# Side-chain replacements in a minibinder against a metal-binding protein

The target is a metal-binding protein with the sequence: MEPDHGHEYFINRAIEMGAEDAKLLAPKDEVFTGSWVRLKCQFGCGGYGERLTCPPYSPTPQETRKVLDEYESGILVHFPSEENNLKELMADLEREAFLSGYYKSFALAAGPCNFCEECNLEECKHPHKARPSMEACGIDVYKTARNAGYHIEVVKNHKQSQDYFGLLLLE

The starting minibinder has the sequence: NRMRRLRRLFIERYGERAFRKLLAFMIYMASGGEPVNPDDIDVDDDELLESFEGSEEFWRFVRRLFGDLLEEIQ

Co-folded model of the target and the binder:
Amino acid sequence: MEPDHGHEYFINRAIEMGAEDAKLLAPKDEVFTGSWVRLKCQFGCGGYGERLTCPPYSPTPQETRKVLDEYESGILVHFPSEENNLKELMADLEREAFLSGYYKSFALAAGPCNFCEECNLEECKHPHKARPSMEACGIDVYKTARNAGYHIEVVKNHKQSQDYFGLLLLE
Amino acid sequence: NRMRRLRRLFIERYGERAFRKLLAFMIYMASGGEPVNPDDIDVDDDELLESFEGSEEFWRFVRRLFGDLLEEIQ
Repeated sequence: MEPDHGHEYFINRAIEMGAEDAKLLAPKDEVFTGSWVRLKCQFGCGGYGERLTCPPYSPTPQETRKVLDEYESGILVHFPSEENNLKELMADLEREAFLSGYYKSFALAAGPCNFCEECNLEECKHPHKARPSMEACGIDVYKTARNAGYHIEVVKNHKQSQDYFGLLLLE
Repeated sequence: NRMRRLRRLFIERYGERAFRKLLAFMIYMASGGEPVNPDDIDVDDDELLESFEGSEEFWRFVRRLFGDLLEEIQ
């Protein structure tokens, strides 16, 4: 099936929908995983075991590596704050990519899912928009963003001005 | 029935061509990867629609991308 739009279209769509920036990358070569990332969730993340989008339900770094290796193109989407806007934006991009012909498109968000007050671990109530974060899948977001050319500062003890990233896997 | 309501709402929201792409993709997956031209899909083919009506894989996929649409069908 031939897609209706090239990759540049989705970069522009992300920006139109509210992203600060978006860049094309090759997930197999330019998205990095790390087993250590899972340790942050298990021992420091409030979402571990409590959300279907988080460990242990999210893919392991090794499973994620295999998935990423099947994609030649993806779009790294940058948000300077406001994780909630990112979550719905990334799900909308995935849907638009599928409708354009990218049949294996899949979106990764940032931060733990917050569409429900308490996650139903037996069946997601919002499968059309709930997506795991890049970090919950074992992606080293810092390394990935820096490799894509973003200057990422270490999070200081002020809760604003954080950089958040989503990833749209295209094909 | 549920499939006819989905067709109506999906076409209203995304257009007939988009519905053809959904169906073409599902046929492609069921056939083991044989190419399917969406333009060859008849959205009014009752036998085709009935086959998807009974497919758990089809409804799971629709729920993944178009779950808000399924909430309207109830």

All structures and binding effects described here are model predictions, and experiments could show otherwise.

## R17Q

R17, in helix 2 of the binder, forms a salt bridge with target D4. With neutral glutamine in its place, the variant is about as likely to bind as the starting design, by the model. Q17 finds no lasting partner on the target, which suggests that the salt bridge contributes little, as is common for ion pairs exposed to water. The starting design remains the parent for the next replacement.

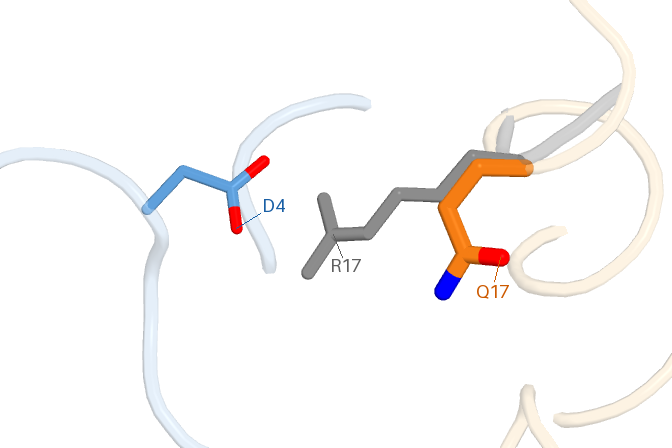
R17Q beside target D4, with the old side chain in gray, the new one in orange and the target in blue. Dashes in these pictures mark polar contacts in a single prediction; a bond that most other predictions lack is treated as absent in the text.

## Y28L

Farther along helix 2, binder Y28 only grazes target Y103. Replacing it with leucine is expected to leave affinity essentially unchanged. L28 does settle against Y103, but exchanging a glancing aromatic contact for aliphatic packing appears to be an even trade. The parent keeps its tyrosine.

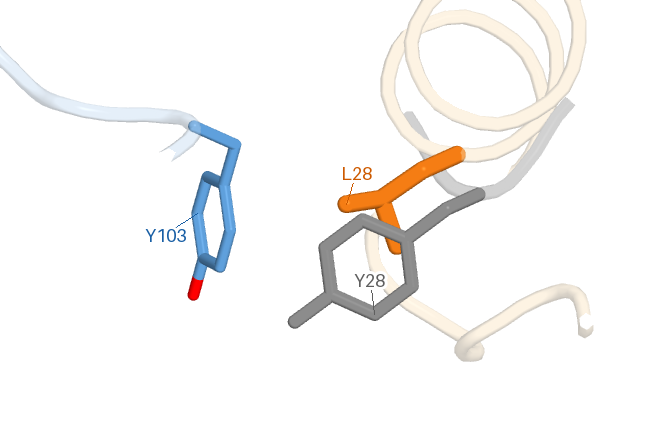
Y28L shown with target Y103.

## F66R

Binder F66, in helix 4, lies against target R95, F98 and L99. Arginine at this position makes the variant far less likely to bind, by the model, and no reliable arrangement of the complex emerges. The likely reason has to be read from the parent: a positive charge would enter a largely nonpolar site, next to the target's own positive R95. F66 stays.

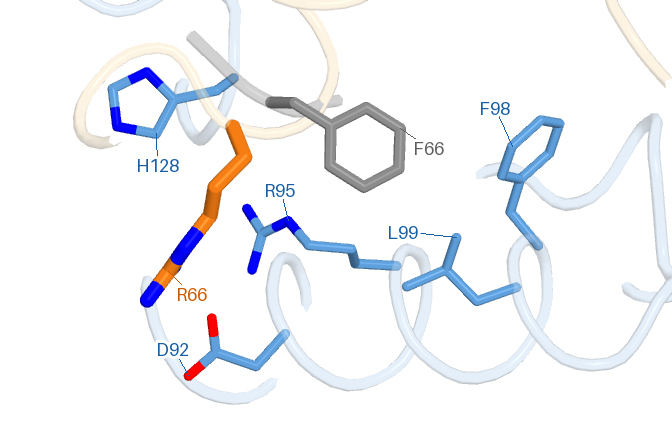
F66R among target D92, R95, F98, L99 and H128.

## K21W

In helix 2, binder K21 pairs with the charge of target D4 and donates a hydrogen bond to the backbone of target L99. Its replacement by tryptophan is expected to enhance affinity greatly.

W21 spreads across target M1, P3 and D4 at the N-terminus and also across L99, S100 and G101, where a target helix runs into a loop. A hydrogen bond to D4 takes the place of the salt bridge. Nearby, binder R17 now rests against D4 and binder A18 against L99, while binder L22 parts from target F98. The broad indole probably succeeds by joining separate stretches of the target surface while still offering a polar NH. This variant becomes the parent.

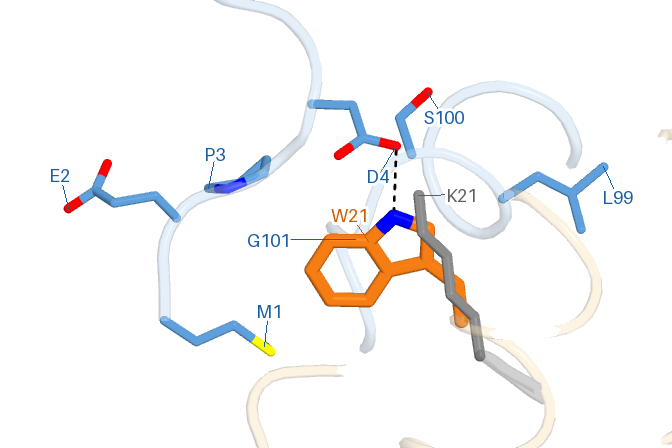
K21W with target M1 to D4 and L99 to G101.

## W21R

The next variant puts arginine in place of binder W21, which spans the target's N-terminus and its L99 to G101 segment. By the model, it is less likely to bind than the parent.

R21 restores a salt bridge to target D4, hydrogen-bonds to the target backbone at E2, L99 and S100, and lies along S100 and G101. It lacks the indole's packing against M1, P3 and L99, however, and binder Y28 loses a contact it has in the parent with target Y103. Since both lysine and arginine fall short of tryptophan, nonpolar coverage seems to matter more here than polar bonds, which must compete with water. W21 is retained.

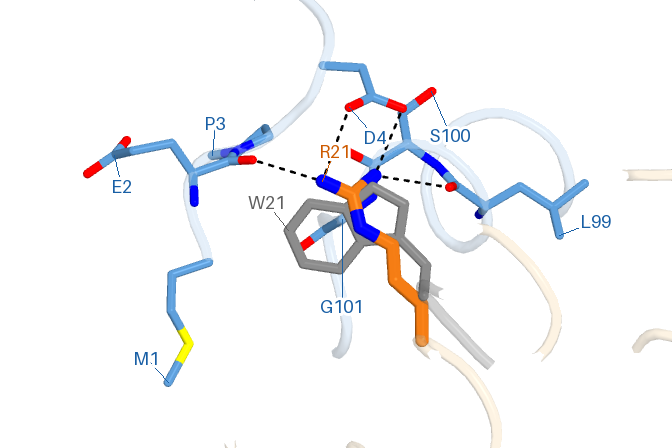
W21R with target M1 to D4 and L99 to G101.

## L65W

Binder L65, in helix 4, touches target E94 and F98 and makes a backbone hydrogen bond with target R95. Tryptophan here brings no appreciable change in expected affinity.

W65 keeps the backbone bond but packs against target F106 instead. Binder R64 gives up its interactions with target E94 and R131 and meets target P127, while binder Y14 and W21 gain hydrogen bonds to target R95 and the S100 backbone, respectively. Gains and losses plausibly cancel, and the replacement is not carried forward.

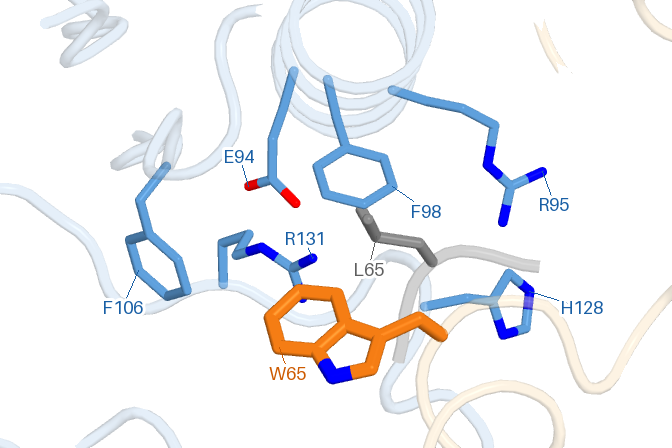
L65W among target E94, R95, F98, F106, H128 and R131.

## Y28W

In the current parent, binder Y28 rests against target Y103. Enlarging it to tryptophan is expected to reduce affinity sharply. W28 holds no steady contact with the target, so the larger ring may fit poorly beside Y103. Binder R64 also loses its links to target E94 and R131, but the same loss accompanies L65W without a net penalty and is therefore a weaker explanation. The parent is unchanged.

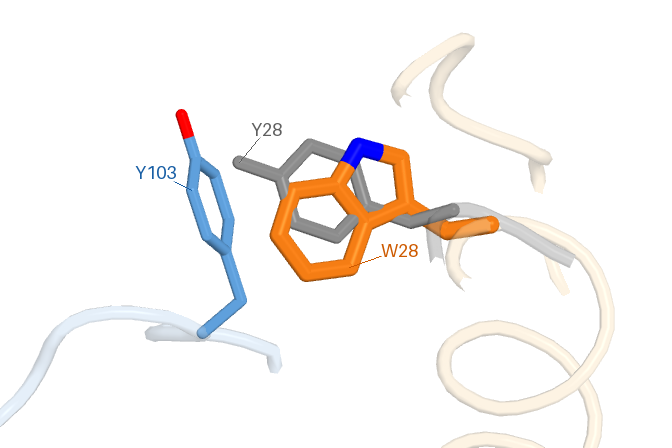
Y28W shown with target Y103.

## N37Y

N37 lies in a binder loop, just within reach of target M1. A variant with tyrosine here is much less likely to bind, by the model. Y37 packs against M1, binder L22 regains target F98, and binder R64 forms a main-chain hydrogen bond with target H128. These added contacts do not explain the decline. The asparagine is kept.

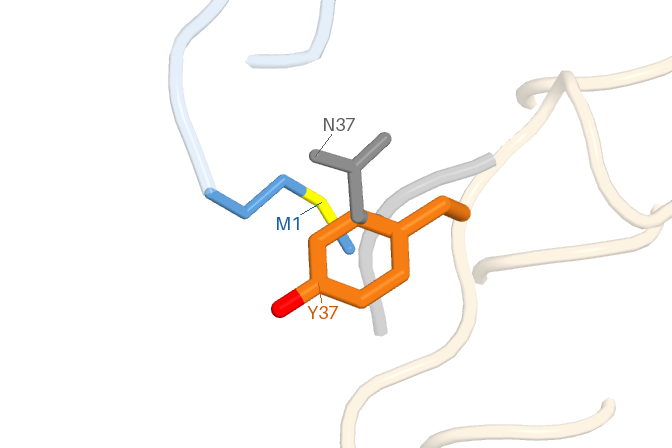
N37Y beside target M1.

## F61V

From helix 4, binder F61 meets the ring of target F98. When it shrinks to valine, expected affinity stays about level. V61 still reaches F98, and the surrounding contacts shift: binder L22 gains F98 as binder F66 loses it, binder Y28 picks up target M1, and binder R17 no longer packs against target D4. A smaller nonpolar group apparently serves at position 61, but it offers no advantage and the parent keeps F61.

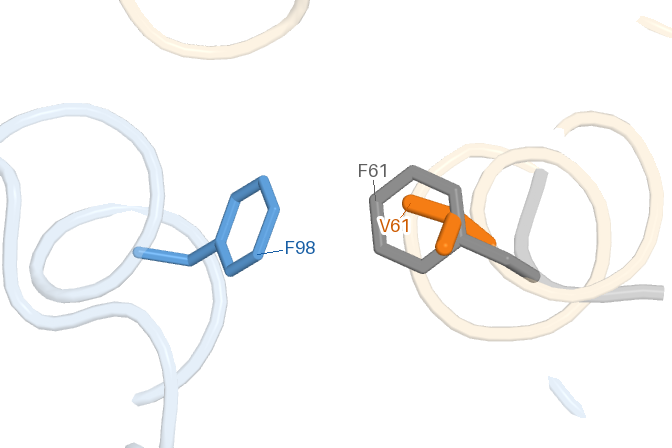
F61V beside target F98.

## F25L

Binder F25, in helix 2, contacts the aromatic side chains of target F98 and Y103. Replacement by leucine is expected to reduce affinity substantially.

L25 keeps both partners and adds target M1. In helix 4, binder R64 and L65 lose their contacts with target E94, and R64 exchanges a backbone hydrogen bond with target R131 for one with H128. A flat ring may suit the target's aromatic residues better than a branched chain does, although the shifts in helix 4 could also contribute. F25 remains.

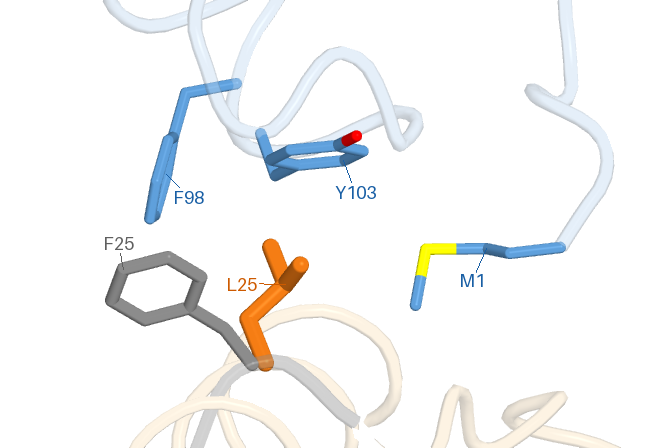
F25L with target M1, F98 and Y103.

## L65E

Glutamate now replaces binder L65, introducing a negative charge where the leucine lies against target E94 and F98. The model makes this variant more likely to bind than the parent.

E65 preserves the backbone hydrogen bond with target R95 and forms a salt bridge with target R131, although it also sits near the like charge of E94. Binder R64 leaves E94 and R131 for target P127, ending a close approach between positive charges. Binder Y14 gains a hydrogen bond to R95, and binder W21 reaches target Y103. Because the R64 and Y14 changes also occur with L65W, the new salt bridge is the likeliest source of the gain. L65E joins K21W in the parent.

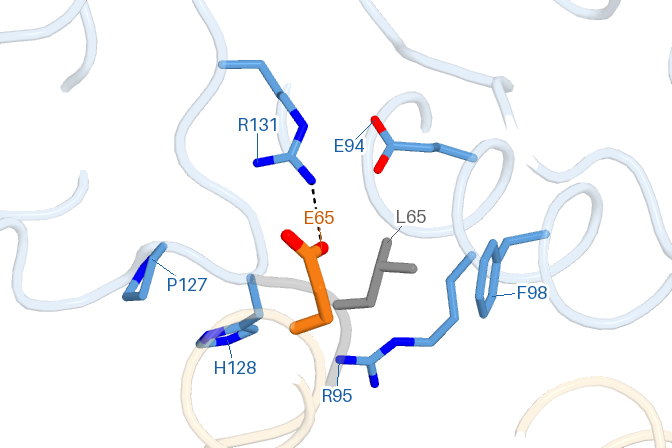
L65E among target E94, R95, F98, P127, H128 and R131.

## A18M

The methyl group of binder A18, in helix 2, sits against target L99. Extending it to methionine leaves the variant far less likely to bind, by the model, which cannot place the binder with confidence. Helix 2 probably approaches the target too closely here to admit a long side chain. The parent keeps alanine.

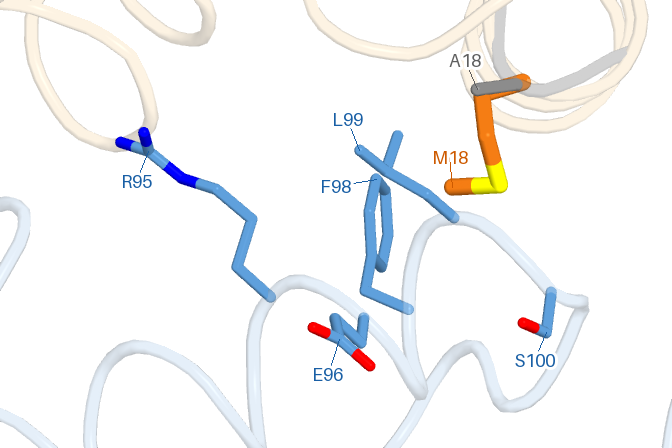
A18M laid onto the parent's pose, with target R95, E96, F98, L99 and S100.

## Y28W with E65 in place

Tryptophan again replaces binder Y28, which still contacts target Y103 in the parent that carries E65. A large reduction in affinity is expected once more. This time W28 touches both Y103 and target M1, while binder F66 loses target F98. Simple loss of contact at position 28 therefore cannot account for both results. The bulky indole may instead disturb how the binder seats, and it is again set aside.

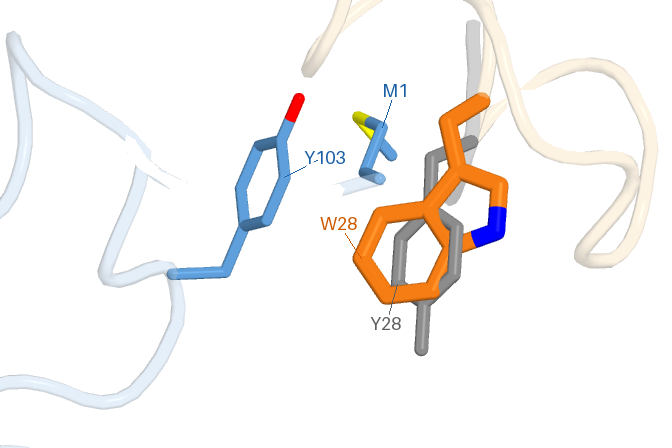
Y28W with target M1 and Y103.

## V36I

Binder loop residue V36 makes only marginal contact with target M1 and Y103. Isoleucine, larger by one methylene group, is expected to enhance affinity. I36 itself merely brushes M1, but neighboring binder P35 now packs against Y103, and binder W21 gives up that contact. Any explanation is tentative, though a small adjustment of the loop seems more plausible than direct packing by the new side chain. V36I is carried into the parent.

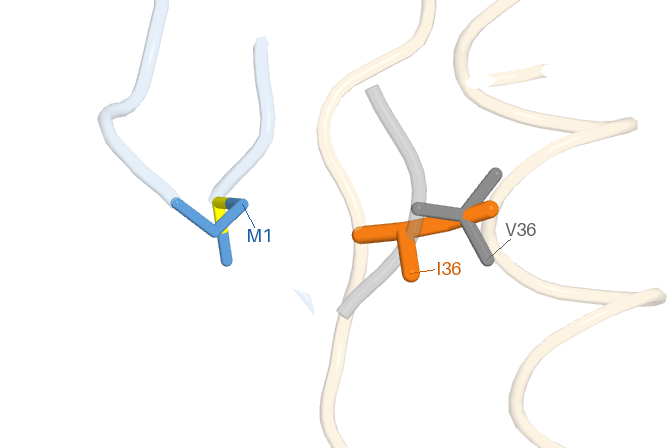
V36I beside target M1.

## Y14R

Binder Y14, in helix 1, lies against target R95 and L99 and hydrogen-bonds to R95. With arginine in its place, binding is far less likely by the model, and the complex has no dependable predicted geometry. As with F66R, the probable cause is the loss of an aromatic face against L99 together with a new positive charge near R95. Y14 is retained.

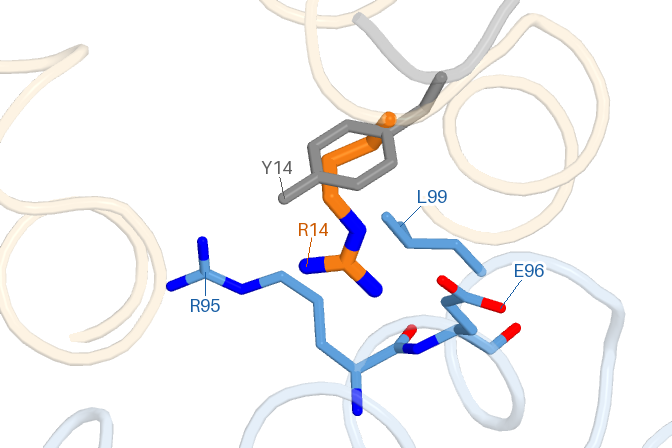
Y14R laid onto the parent's pose, with target R95, E96 and L99.

## F61Y

Replacing binder F61 with tyrosine adds a hydroxyl to a ring that contacts target F98. The change is expected to reduce affinity. Y61 still meets F98, so the contacts alone give no reason. Given that valine is tolerated in an earlier parent, the site may accept a smaller nonpolar group more readily than a longer one with a polar tip. The parent keeps phenylalanine.

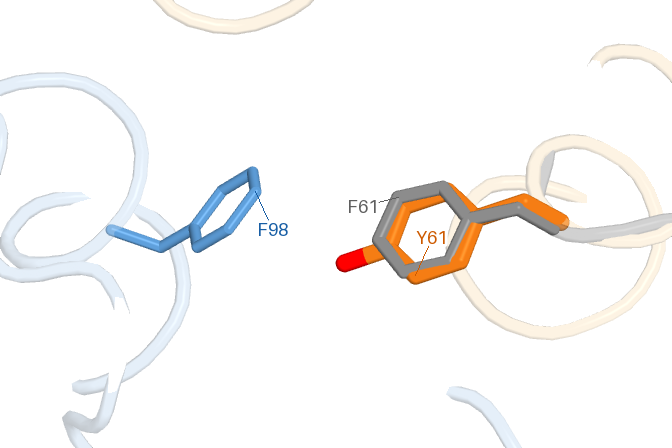
F61Y beside target F98.

## F66Y

The same hydroxyl is added to binder F66, whose ring nestles among target R95, F98 and L99. By the model, this variant is much less likely to bind.

Y66 keeps R95 but loses F98 and L99. Binder E65 also loses its salt bridge with target R131, and binder R64 its main-chain bond with target H128, while binder P38 gains target M1. The hydroxyl probably cannot be buried in this nonpolar site, so the ring shifts and takes its neighbors with it. F66 stays.

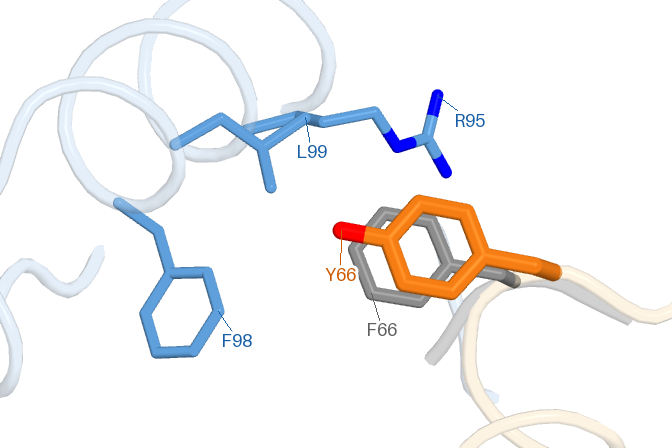
F66Y with target R95, F98 and L99.

## The final design: K21W+V36I+L65E

The best design carries K21W+V36I+L65E. By the model, it is far more likely to bind than the starting minibinder, and its interface is predicted with confidence.

Its sequence is: NRMRRLRRLFIERYGERAFRWLLAFMIYMASGGEPINPDDIDVDDDELLESFEGSEEFWRFVRREFGDLLEEIQ

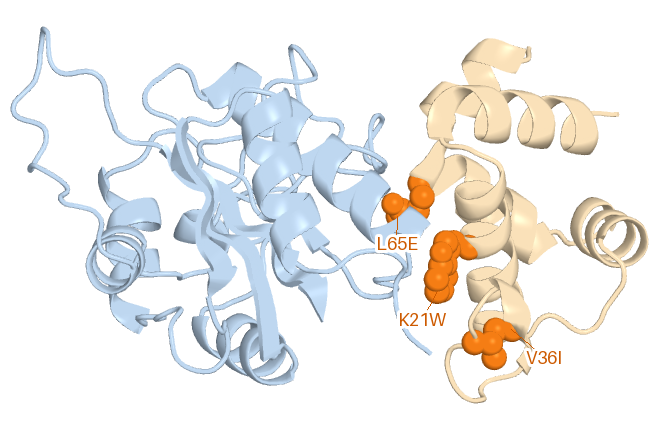
The final complex, with the target in pale blue, the binder in pale orange and the side chains that differ from the start as orange spheres.

## What the target wants from a binder

The predictions favor nonpolar coverage of target F98, L99 and Y103, with aromatic binder residues Y14, F25 and F66 carrying much of the interface. At binder position 21 they favor tryptophan over lysine or arginine, probably because it covers both the target's N-terminus and the surface around L99 while hydrogen-bonding to D4. Position 18 does better with alanine than with methionine, and position 61 accepts phenylalanine or valine.

Around this core, the model prefers glutamate at binder position 65, within reach of target R131, and isoleucine at loop position 36. The salt bridge from binder R17 appears dispensable, at least in the starting design.

The predictions disfavor arginine at binder positions 14 and 66, both beside target R95, and an added hydroxyl at 61 or 66. They also disfavor leucine at 25, tryptophan at 28 and tyrosine at 37, even though each can add a contact with target M1. How well a side chain fits appears to matter more than how much of the target it touches.